Researcher: The target is a DUF433 domain-containing protein from an Acidobacteriota bacterium: MAVAATSYEHIAIDENGVPQIVGANTKVVEVVVHMRASGISAEQLAVELPHLTPAQIHSAMAYYWDHKDELDADVARRREYAERMRREMGQPPIVGKLRQQGLI

The starting antibody Fv, numbered sequentially along each chain, is: VH: EVQLVESGGGLVQPGRSLKLSCLASGSIFEELLMKWIRQAPGKGLEWVASIYGDGGSTYYADTVKGRFTISRDNARNTLYLQMTSLRSEDTALYYCAAGFFVDPYRGLGFWGPGTVVTVSS VL: EIVLTQSPTTMAASPGEKVTLNCLASSSVSLMTWYQQKSGASPKLWIYGTSNLASGVPNRFSGSGSGTSYSLAISSMEAEDVATYYCLHEIFFGPVTFGAGTKLELK

Computed backbone of the complex, before any changes:
């Protein structure tokens, strides 16, 4: 995986332009979504993800805060996609189509 | 709708290798967090391996570490499990399962029907 | 590594009876996920984030818990609820373990 350095210790940009933690193969967005979903501190996250060091987690969070608008927009777009796919799964496509047409 | 279909199972002798595939359809493949889960006959579910994103982050159960390799080919929308040094205790129905990596706490919402691996002399 | 202990191993319940299935974690965890598996079928996501019902799950199901102790409850048993239920520690980027399952049968 090709990476470009950043000014953040432990954070580099991969071949697709995505910020990641060097040596752990974990993307910054993965740390962010985990912390937001669970509401836990970086210290607790290090307990739950023992392959990451507190230094790596704190660097990822520093990068996140400095690039918050970009990363939040990316997360929001991905979450919107996930929610759409979940809605489609909750009702078989044929059933939804029949209800839309008034046939059941 | 996201659909997962496993293939590549079969009967093999101990010590041999087998490669499982899981074809995903109905989604942007790169958005999926994917796992292999197995179930021995009459037994519970056992996590085997996980892969996140475009193949960077991989994790393995201790029982398969060093013998199995999870990988994905995003161009082919396919998840793989390369199994080597197979043992009789690897005999199981192997499921491909997925969720969205952006919402990992939401769990594995998509499951294939599984492919049977039998390791017997 | 987190070990999940499910109890009871097997449970039988009559229609209409209240059912509670337990999952004990070896150390404190923040969330718990539950899967339902009927005989001959793939598992289905049932409860996520401790208490949220997955799509299509009847409202008679509920999930609760915190720390090391989590449960799945059915307010009124129905025949279609016959299945094995597995708990799983909330999926984070790392190793995971399923509980051994609780088999729920109709009495």
């Amino acid at each position: 995986m090709a990476v470009a350095a950043t000014s953040y210790e432990h954070i580099a940009i991969d071949e697709n332009g995505v910020p990641q933690i060097v040596g752990a193969n974990t993307k910054v967005v993965e740390v962010v979504v985990h912390m937001r979903a669970s509401g836990i501190s970086a210290e607790q996250l290090a307990v739950e993800l023992p392959h990451l060091t507190p230094a790596q987690i704190h660097s990822a969070m520093a990068y996140y805060w400095d690039h918050k608008d970009e990363l939040d927009a990316d997360v929001a777009r991905r979450r919107e996609y996930a929610e759409r796919m979940r809605r489609e799964m909750g009702q078989p496509p044929i059933v939804g189509k029949l209800r839309q047409q008034g046939l059941i | 709708e996201v659909q997962l279909v496993e293939s590549g199972g079969g009967l093999v002798q101990p010590g041999r290798s087998l490669k499982l595939s899981c074809l995903a359809s109905g989604s942007i493949f790169e958005e999926l967090l994917m796992k292999w889960i197995r179930q021995a006959p009459g037994k519970g579910l056992e996590w085997v391996a996980s892969i996140y994103g475009d193949g960077g982050s991989t994790y393995y159960a201790d029982t398969v570490k060093g013998r199995f390799t999870i990988s994905r080919d995003n161009a082919r929308n396919t998840l793989y499990l390369q199994m080597t040094s197979l043992r009789s205790e690897d005999t199981a129905l192997y499921y491909c399962a997925a969720g969205f990596f952006v919402d990992p706490y939401r769990g594995l919402g998509f499951w294939g029907p599984g492919t049977v691996v039998t390791v017997s002399s | 590594e987190i070990v999940l202990t499910q109890s009871p191993t097997t449970m039988a319940a009559s229609p209409g009876e209240k059912v509670t299935l337990n999952c004990l974690a070896s150390s404190s965890v923040s969330l718990m996920t539950w899967y339902q598996q009927k005989s001959g079928a793939s598992p289905k996501l049932w409860i996520y984030g401790t208490s949220n019902l997955a799509s299509g799950v009847p409202n008679r199901f509920s999930g609760s818990g915190s720390g090391t102790s989590y449960s799945l409850a059915i307010s009124s048993m129905e025949a279609e609820d016959v299945a094995t239920y597995y708990c799983l520690h909330e999926i984070f980027f790392g190793p995971v373990t399923f509980g051994a399952g609780t088999k729920l049968e109709l009495k």

Modeller: Every structure and binding effect here is computed, not measured.

Researcher: Light-chain S55, in CDR-L2, grazes target G90. What does S55R do?

Modeller: Predicted affinity holds steady. The arginine only brushes target R86 and G90, probably too peripheral to matter, so the starting sequence remains the working design.

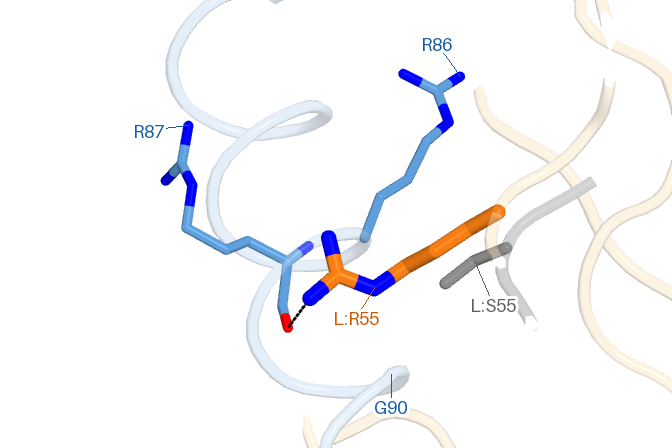
Light-chain S55R near target R86, R87 and G90, with the old side chain gray, the new one orange and target residues blue. Each close-up shows one of several predicted models, with close polar atoms joined by dashes; the text follows the consensus of the predictions, so the two can differ.

Researcher: Heavy-chain E31, in CDR-H1, rests against target R78 and Y81 and forms a salt bridge with R78. What about E31D?

Modeller: The modelled interface is no better or worse. Aspartate pairs with target R77 and R78 and still meets Y81. Either acid seems to suit this basic patch, and E31 stays.

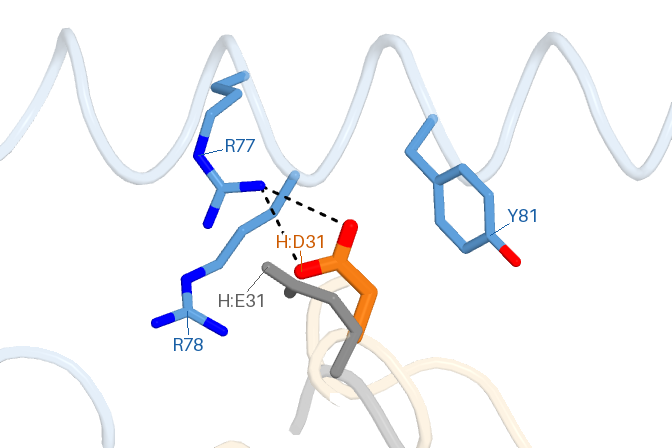
Heavy-chain E31D with target R77, R78 and Y81.

Researcher: Heavy-chain D103, in CDR-H3, bridges to target R79 and R86, though it lies near E83. Light-chain F93, in CDR-L3, contacts target E30, V33 and H34. Suppose D103L and F93W come together?

Modeller: Predicted affinity falls, and both swaps are dropped. No reliable pose emerges. Leucine cannot form salt bridges and tryptophan may crowd the helix, but this mutant cannot separate those effects.

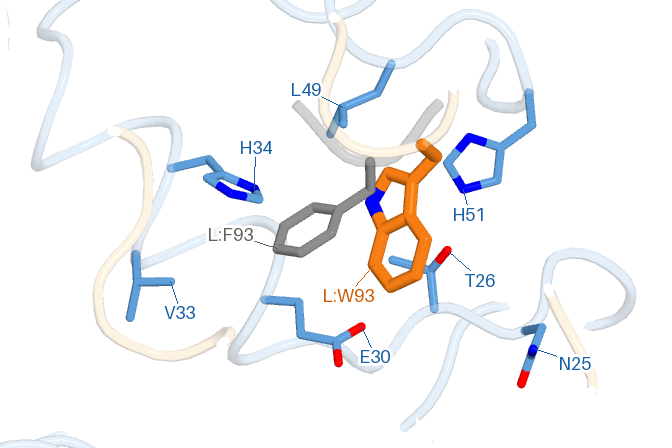
Light-chain F93W with target residues including E30, V33 and H34.

Researcher: The backbone of heavy-chain G56, in CDR-H2, hydrogen-bonds to target N25. How does G56P fare?

Modeller: It leaves predicted affinity about level. Proline lies against N25 instead of bonding to it, perhaps an even trade. The working design keeps glycine.

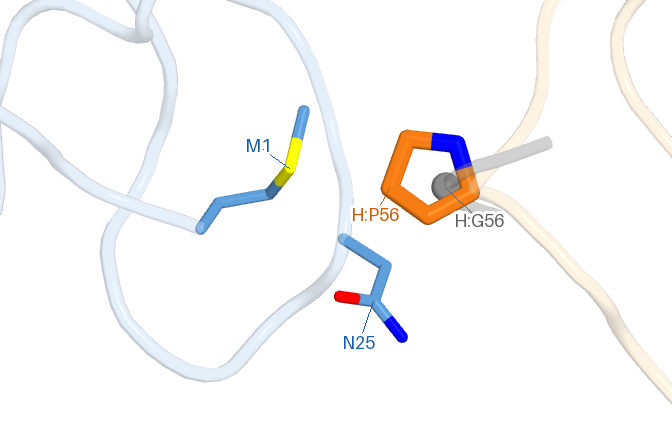
Heavy-chain G56P with target M1 and N25.

Researcher: Heavy-chain V102, in CDR-H3, nestles against target V75, R78 and R79. What happens with V102Q?

Modeller: The modelled interface deteriorates, so valine stays. The mutant's placement is uncertain. A compact nonpolar group probably fits against V75 and the arginine stems better than a longer, polar one.

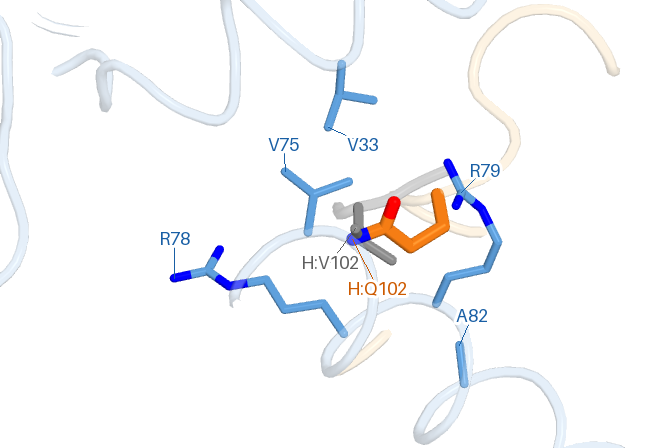
Heavy-chain V102Q with target residues including V75, R78 and R79.

Researcher: Take heavy-chain G56S, at that N25 contact, together with heavy-chain G109F, where the CDR-H3 glycine just reaches target M89.

Modeller: There is no real change in predicted affinity. Serine preserves the backbone bond, phenylalanine leans on target R86 and M89, and heavy-chain Y105 picks up target S38. The added contacts bring no evident benefit, and neither swap is kept.

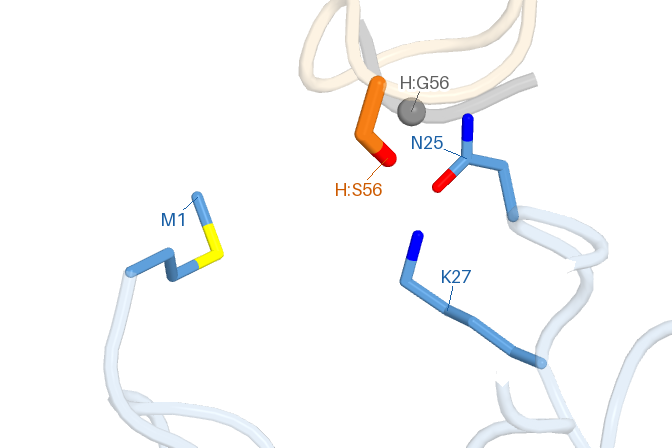
Heavy-chain G56S with target M1, N25 and K27.

Researcher: Heavy-chain F100, in CDR-H3, covers target Y81, A82 and M85, while light-chain F92, in CDR-L3, meets target H34 and S38. What do F100Q and F92H do together?

Modeller: They make predicted affinity fall, and both are discarded. Without a trustworthy pose, I can only infer that more polar side chains weaken nonpolar packing at one site or both.

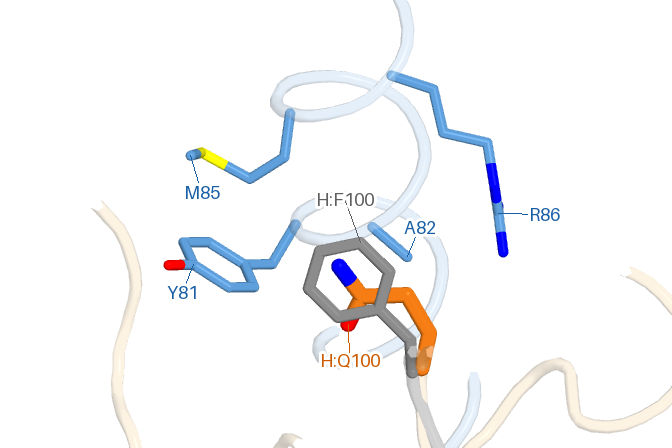
Heavy-chain F100Q laid onto the working design's pose, with target Y81, A82, M85 and R86.

Researcher: Heavy-chain Y52, in CDR-H2, makes only glancing contact with target E30. And Y52K?

Modeller: The modelled interface comes out about even. Lysine forms a salt bridge with target E30 and bonds to the N25 backbone, while heavy-chain S57 and Y105 gain hydrogen bonds to target N25 and H34. However, heavy-chain E31 loses its bridge to target R78, F101 its packing there, and Y59 its bond to target H51. Gains and losses may cancel, and the swap is set aside.

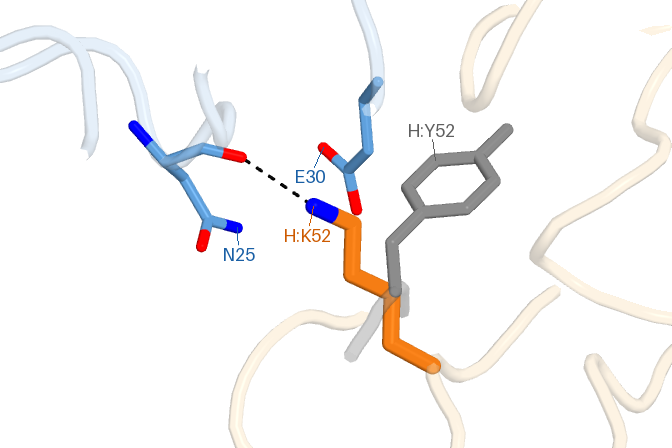
Heavy-chain Y52K with target N25 and E30.

Researcher: Heavy-chain Y59, in CDR-H2, lies against target H51 and hydrogen-bonds to it. What comes of Y59D?

Modeller: Predicted affinity hardly moves. Aspartate finds no lasting partner, and heavy-chain Y105 slips off target A37. The tyrosine's contacts look dispensable, although it stays in the working design.

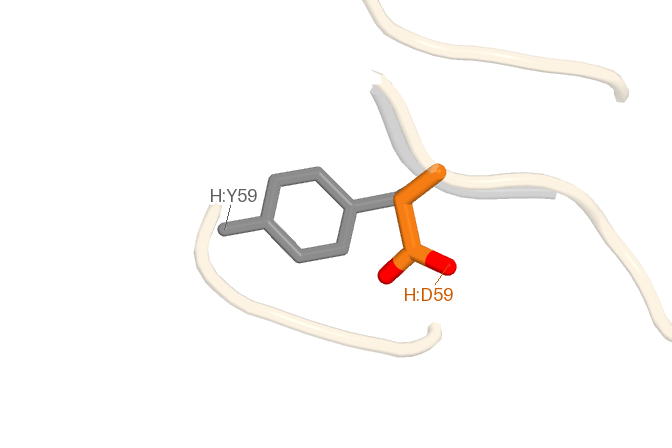
Heavy-chain Y59D, with the old binder laid onto the new pose and no target residue close enough to draw.

Researcher: What if heavy-chain Y59T is paired with heavy-chain F100V, changing both the H51 contact and the ring on target Y81, A82 and M85?

Modeller: With that pair the modelled interface deteriorates, and neither is retained. The pose is unresolved. Since Y59D is tolerated, I suspect valine is too small to replace the ring, but this mutant doesn't isolate it.

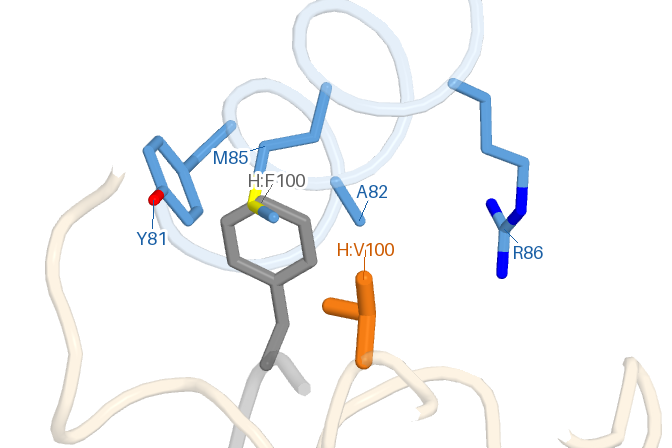
Heavy-chain F100V with target Y81, A82, M85 and R86.

Researcher: Back at heavy-chain G109, with its faint touch on target M89, what does G109D do?

Modeller: Predicted affinity rises, and this mutant becomes the working design. Aspartate settles against target R86 and forms a salt bridge. Phenylalanine also reaches R86, with no gain when paired with G56S, so complementary charge is the likely advantage.

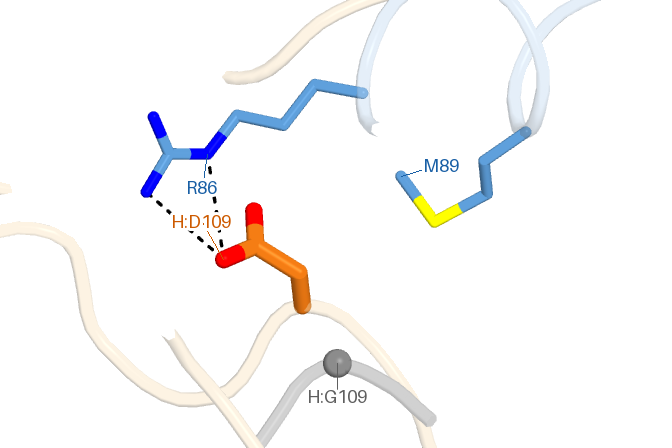
Heavy-chain G109D with target R86 and M89.

Researcher: Heavy-chain I28, in CDR-H1, sits against target Y81 and bonds to it through its backbone. How about I28L?

Modeller: The modelled interface is essentially as good as before. Leucine keeps both interactions, as a similar aliphatic residue might. Light-chain I91 and F92 gain contacts with target P50 and L49, to no clear effect. I28 stays.

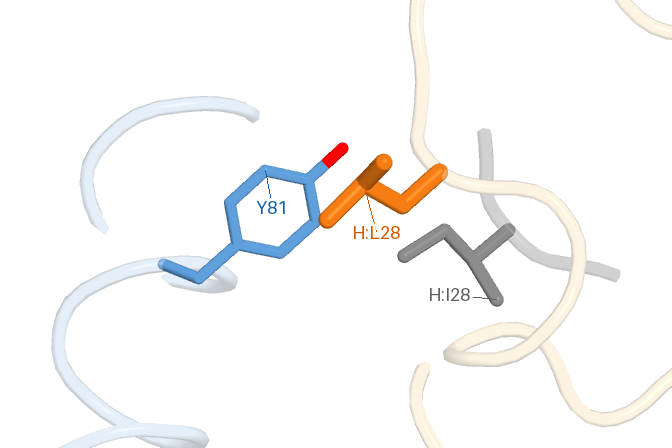
Heavy-chain I28L with target Y81.

Researcher: What about heavy-chain D103G alone, at the aspartate that pairs with target R79 and R86?

Modeller: Predicted affinity falls, so D103 is retained. The complex cannot be placed with confidence. Glycine removes the charge and may loosen the loop. Lost salt bridges would also fit the earlier mutant containing D103L.

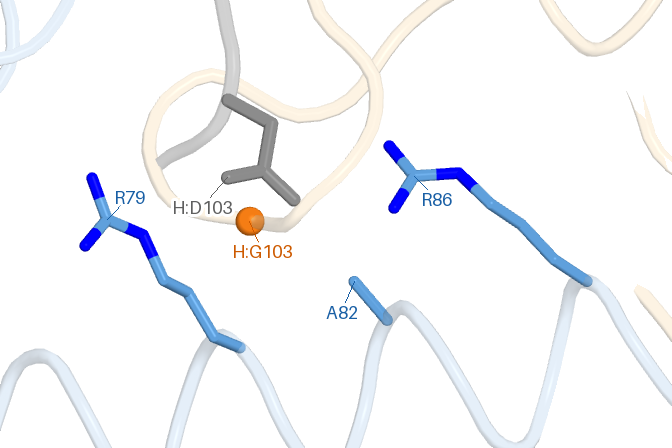
Heavy-chain D103G laid onto the working design's pose, with target R79, A82 and R86.

Researcher: And heavy-chain F100N alone, replacing the ring over target Y81, A82 and M85?

Modeller: The modelled interface deteriorates, leaving the working design as it is. There is again no dependable pose, but here the loss belongs to one swap. Along with the mutants containing glutamine and valine, it suggests this patch needs a large hydrophobic side chain.

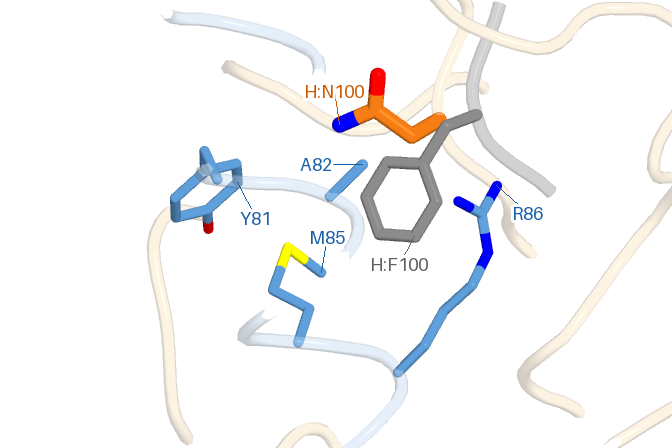
Heavy-chain F100N laid out with target Y81, A82, M85 and R86.

Researcher: Heavy-chain D54, in CDR-H2, has a salt bridge with target K27. What does D54S give?

Modeller: A large rise in predicted affinity, and the swap joins G109D in the working design. Serine touches target N25, hydrogen-bonds to K27 and E30, and also bonds to E30 through its backbone. Heavy-chain F101 gains target V29, while light-chain I91 loses target E48. A small neutral hydroxyl can probably serve both the lysine and the glutamate, whereas aspartate would repel the glutamate.

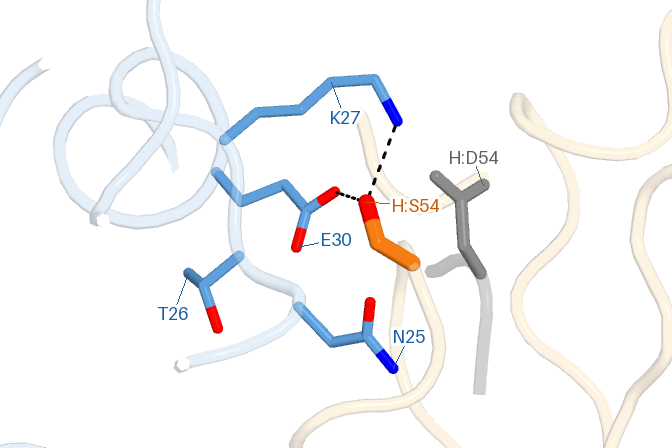
Heavy-chain D54S with target N25, T26, K27 and E30.

Researcher: Heavy-chain E30, in CDR-H1, skims target K27, and heavy-chain Y52 now rests on the target's own E30. What follows from E30D with Y52Q?

Modeller: The modelled interface improves, and both swaps are carried forward. Heavy-chain D30 forms a salt bridge with K27, and Q52 keeps the contact with target E30, though heavy-chain S54 leaves N25. Restoring a charged partner for K27 may help, but neither swap can be credited alone.

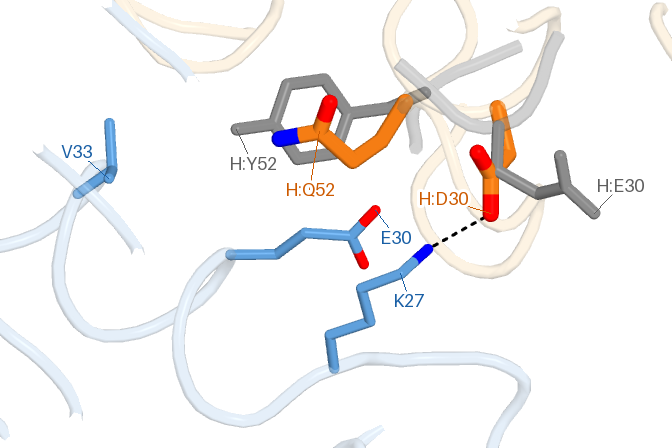
Heavy-chain E30D and Y52Q with target K27, E30 and V33.

Researcher: Which design is best overall?

Modeller: The one with heavy-chain E30D, Y52Q, D54S and G109D and an unchanged light chain. Its predicted affinity is far above the start's, and its pose is modelled with confidence. Its sequence is: VH: EVQLVESGGGLVQPGRSLKLSCLASGSIFDELLMKWIRQAPGKGLEWVASIQGSGGSTYYADTVKGRFTISRDNARNTLYLQMTSLRSEDTALYYCAAGFFVDPYRGLDFWGPGTVVTVSS VL: EIVLTQSPTTMAASPGEKVTLNCLASSSVSLMTWYQQKSGASPKLWIYGTSNLASGVPNRFSGSGSGTSYSLAISSMEAEDVATYYCLHEIFFGPVTFGAGTKLELK

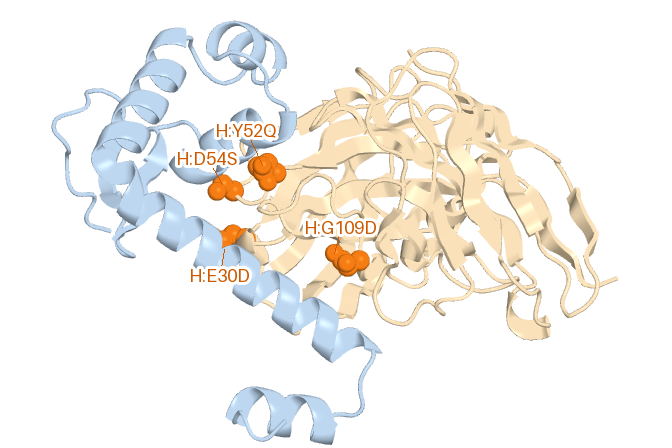
The whole final complex, with the target pale blue, the binder pale orange and the changed side chains as orange spheres.

Researcher: What does this target want from a binder?

Modeller: The predictions favor a CDR-H3 that combines nonpolar packing with acids along the target helix from R78 to M89. That means a large hydrophobe at heavy-chain 100 for target Y81, A82 and M85, a compact one at 102 beside R78 and R79, and aspartates at 103 for R79 and R86 and at 109 for R86.

Where target K27 and E30 adjoin, they favor a small neutral hydrogen-bonding residue at heavy-chain 54, possibly helped by aspartate at 30 and glutamine at 52. Light-chain F92 and F93 rest on target H34, although neither is changed alone. Heavy-chain 28, 31, 56 and 59 and light-chain 55 tolerate the single swaps tried.

The predictions argue against small or polar residues at heavy-chain 100, a longer polar one at 102, losing the acid at 103, and placing an acid at 54, near target E30.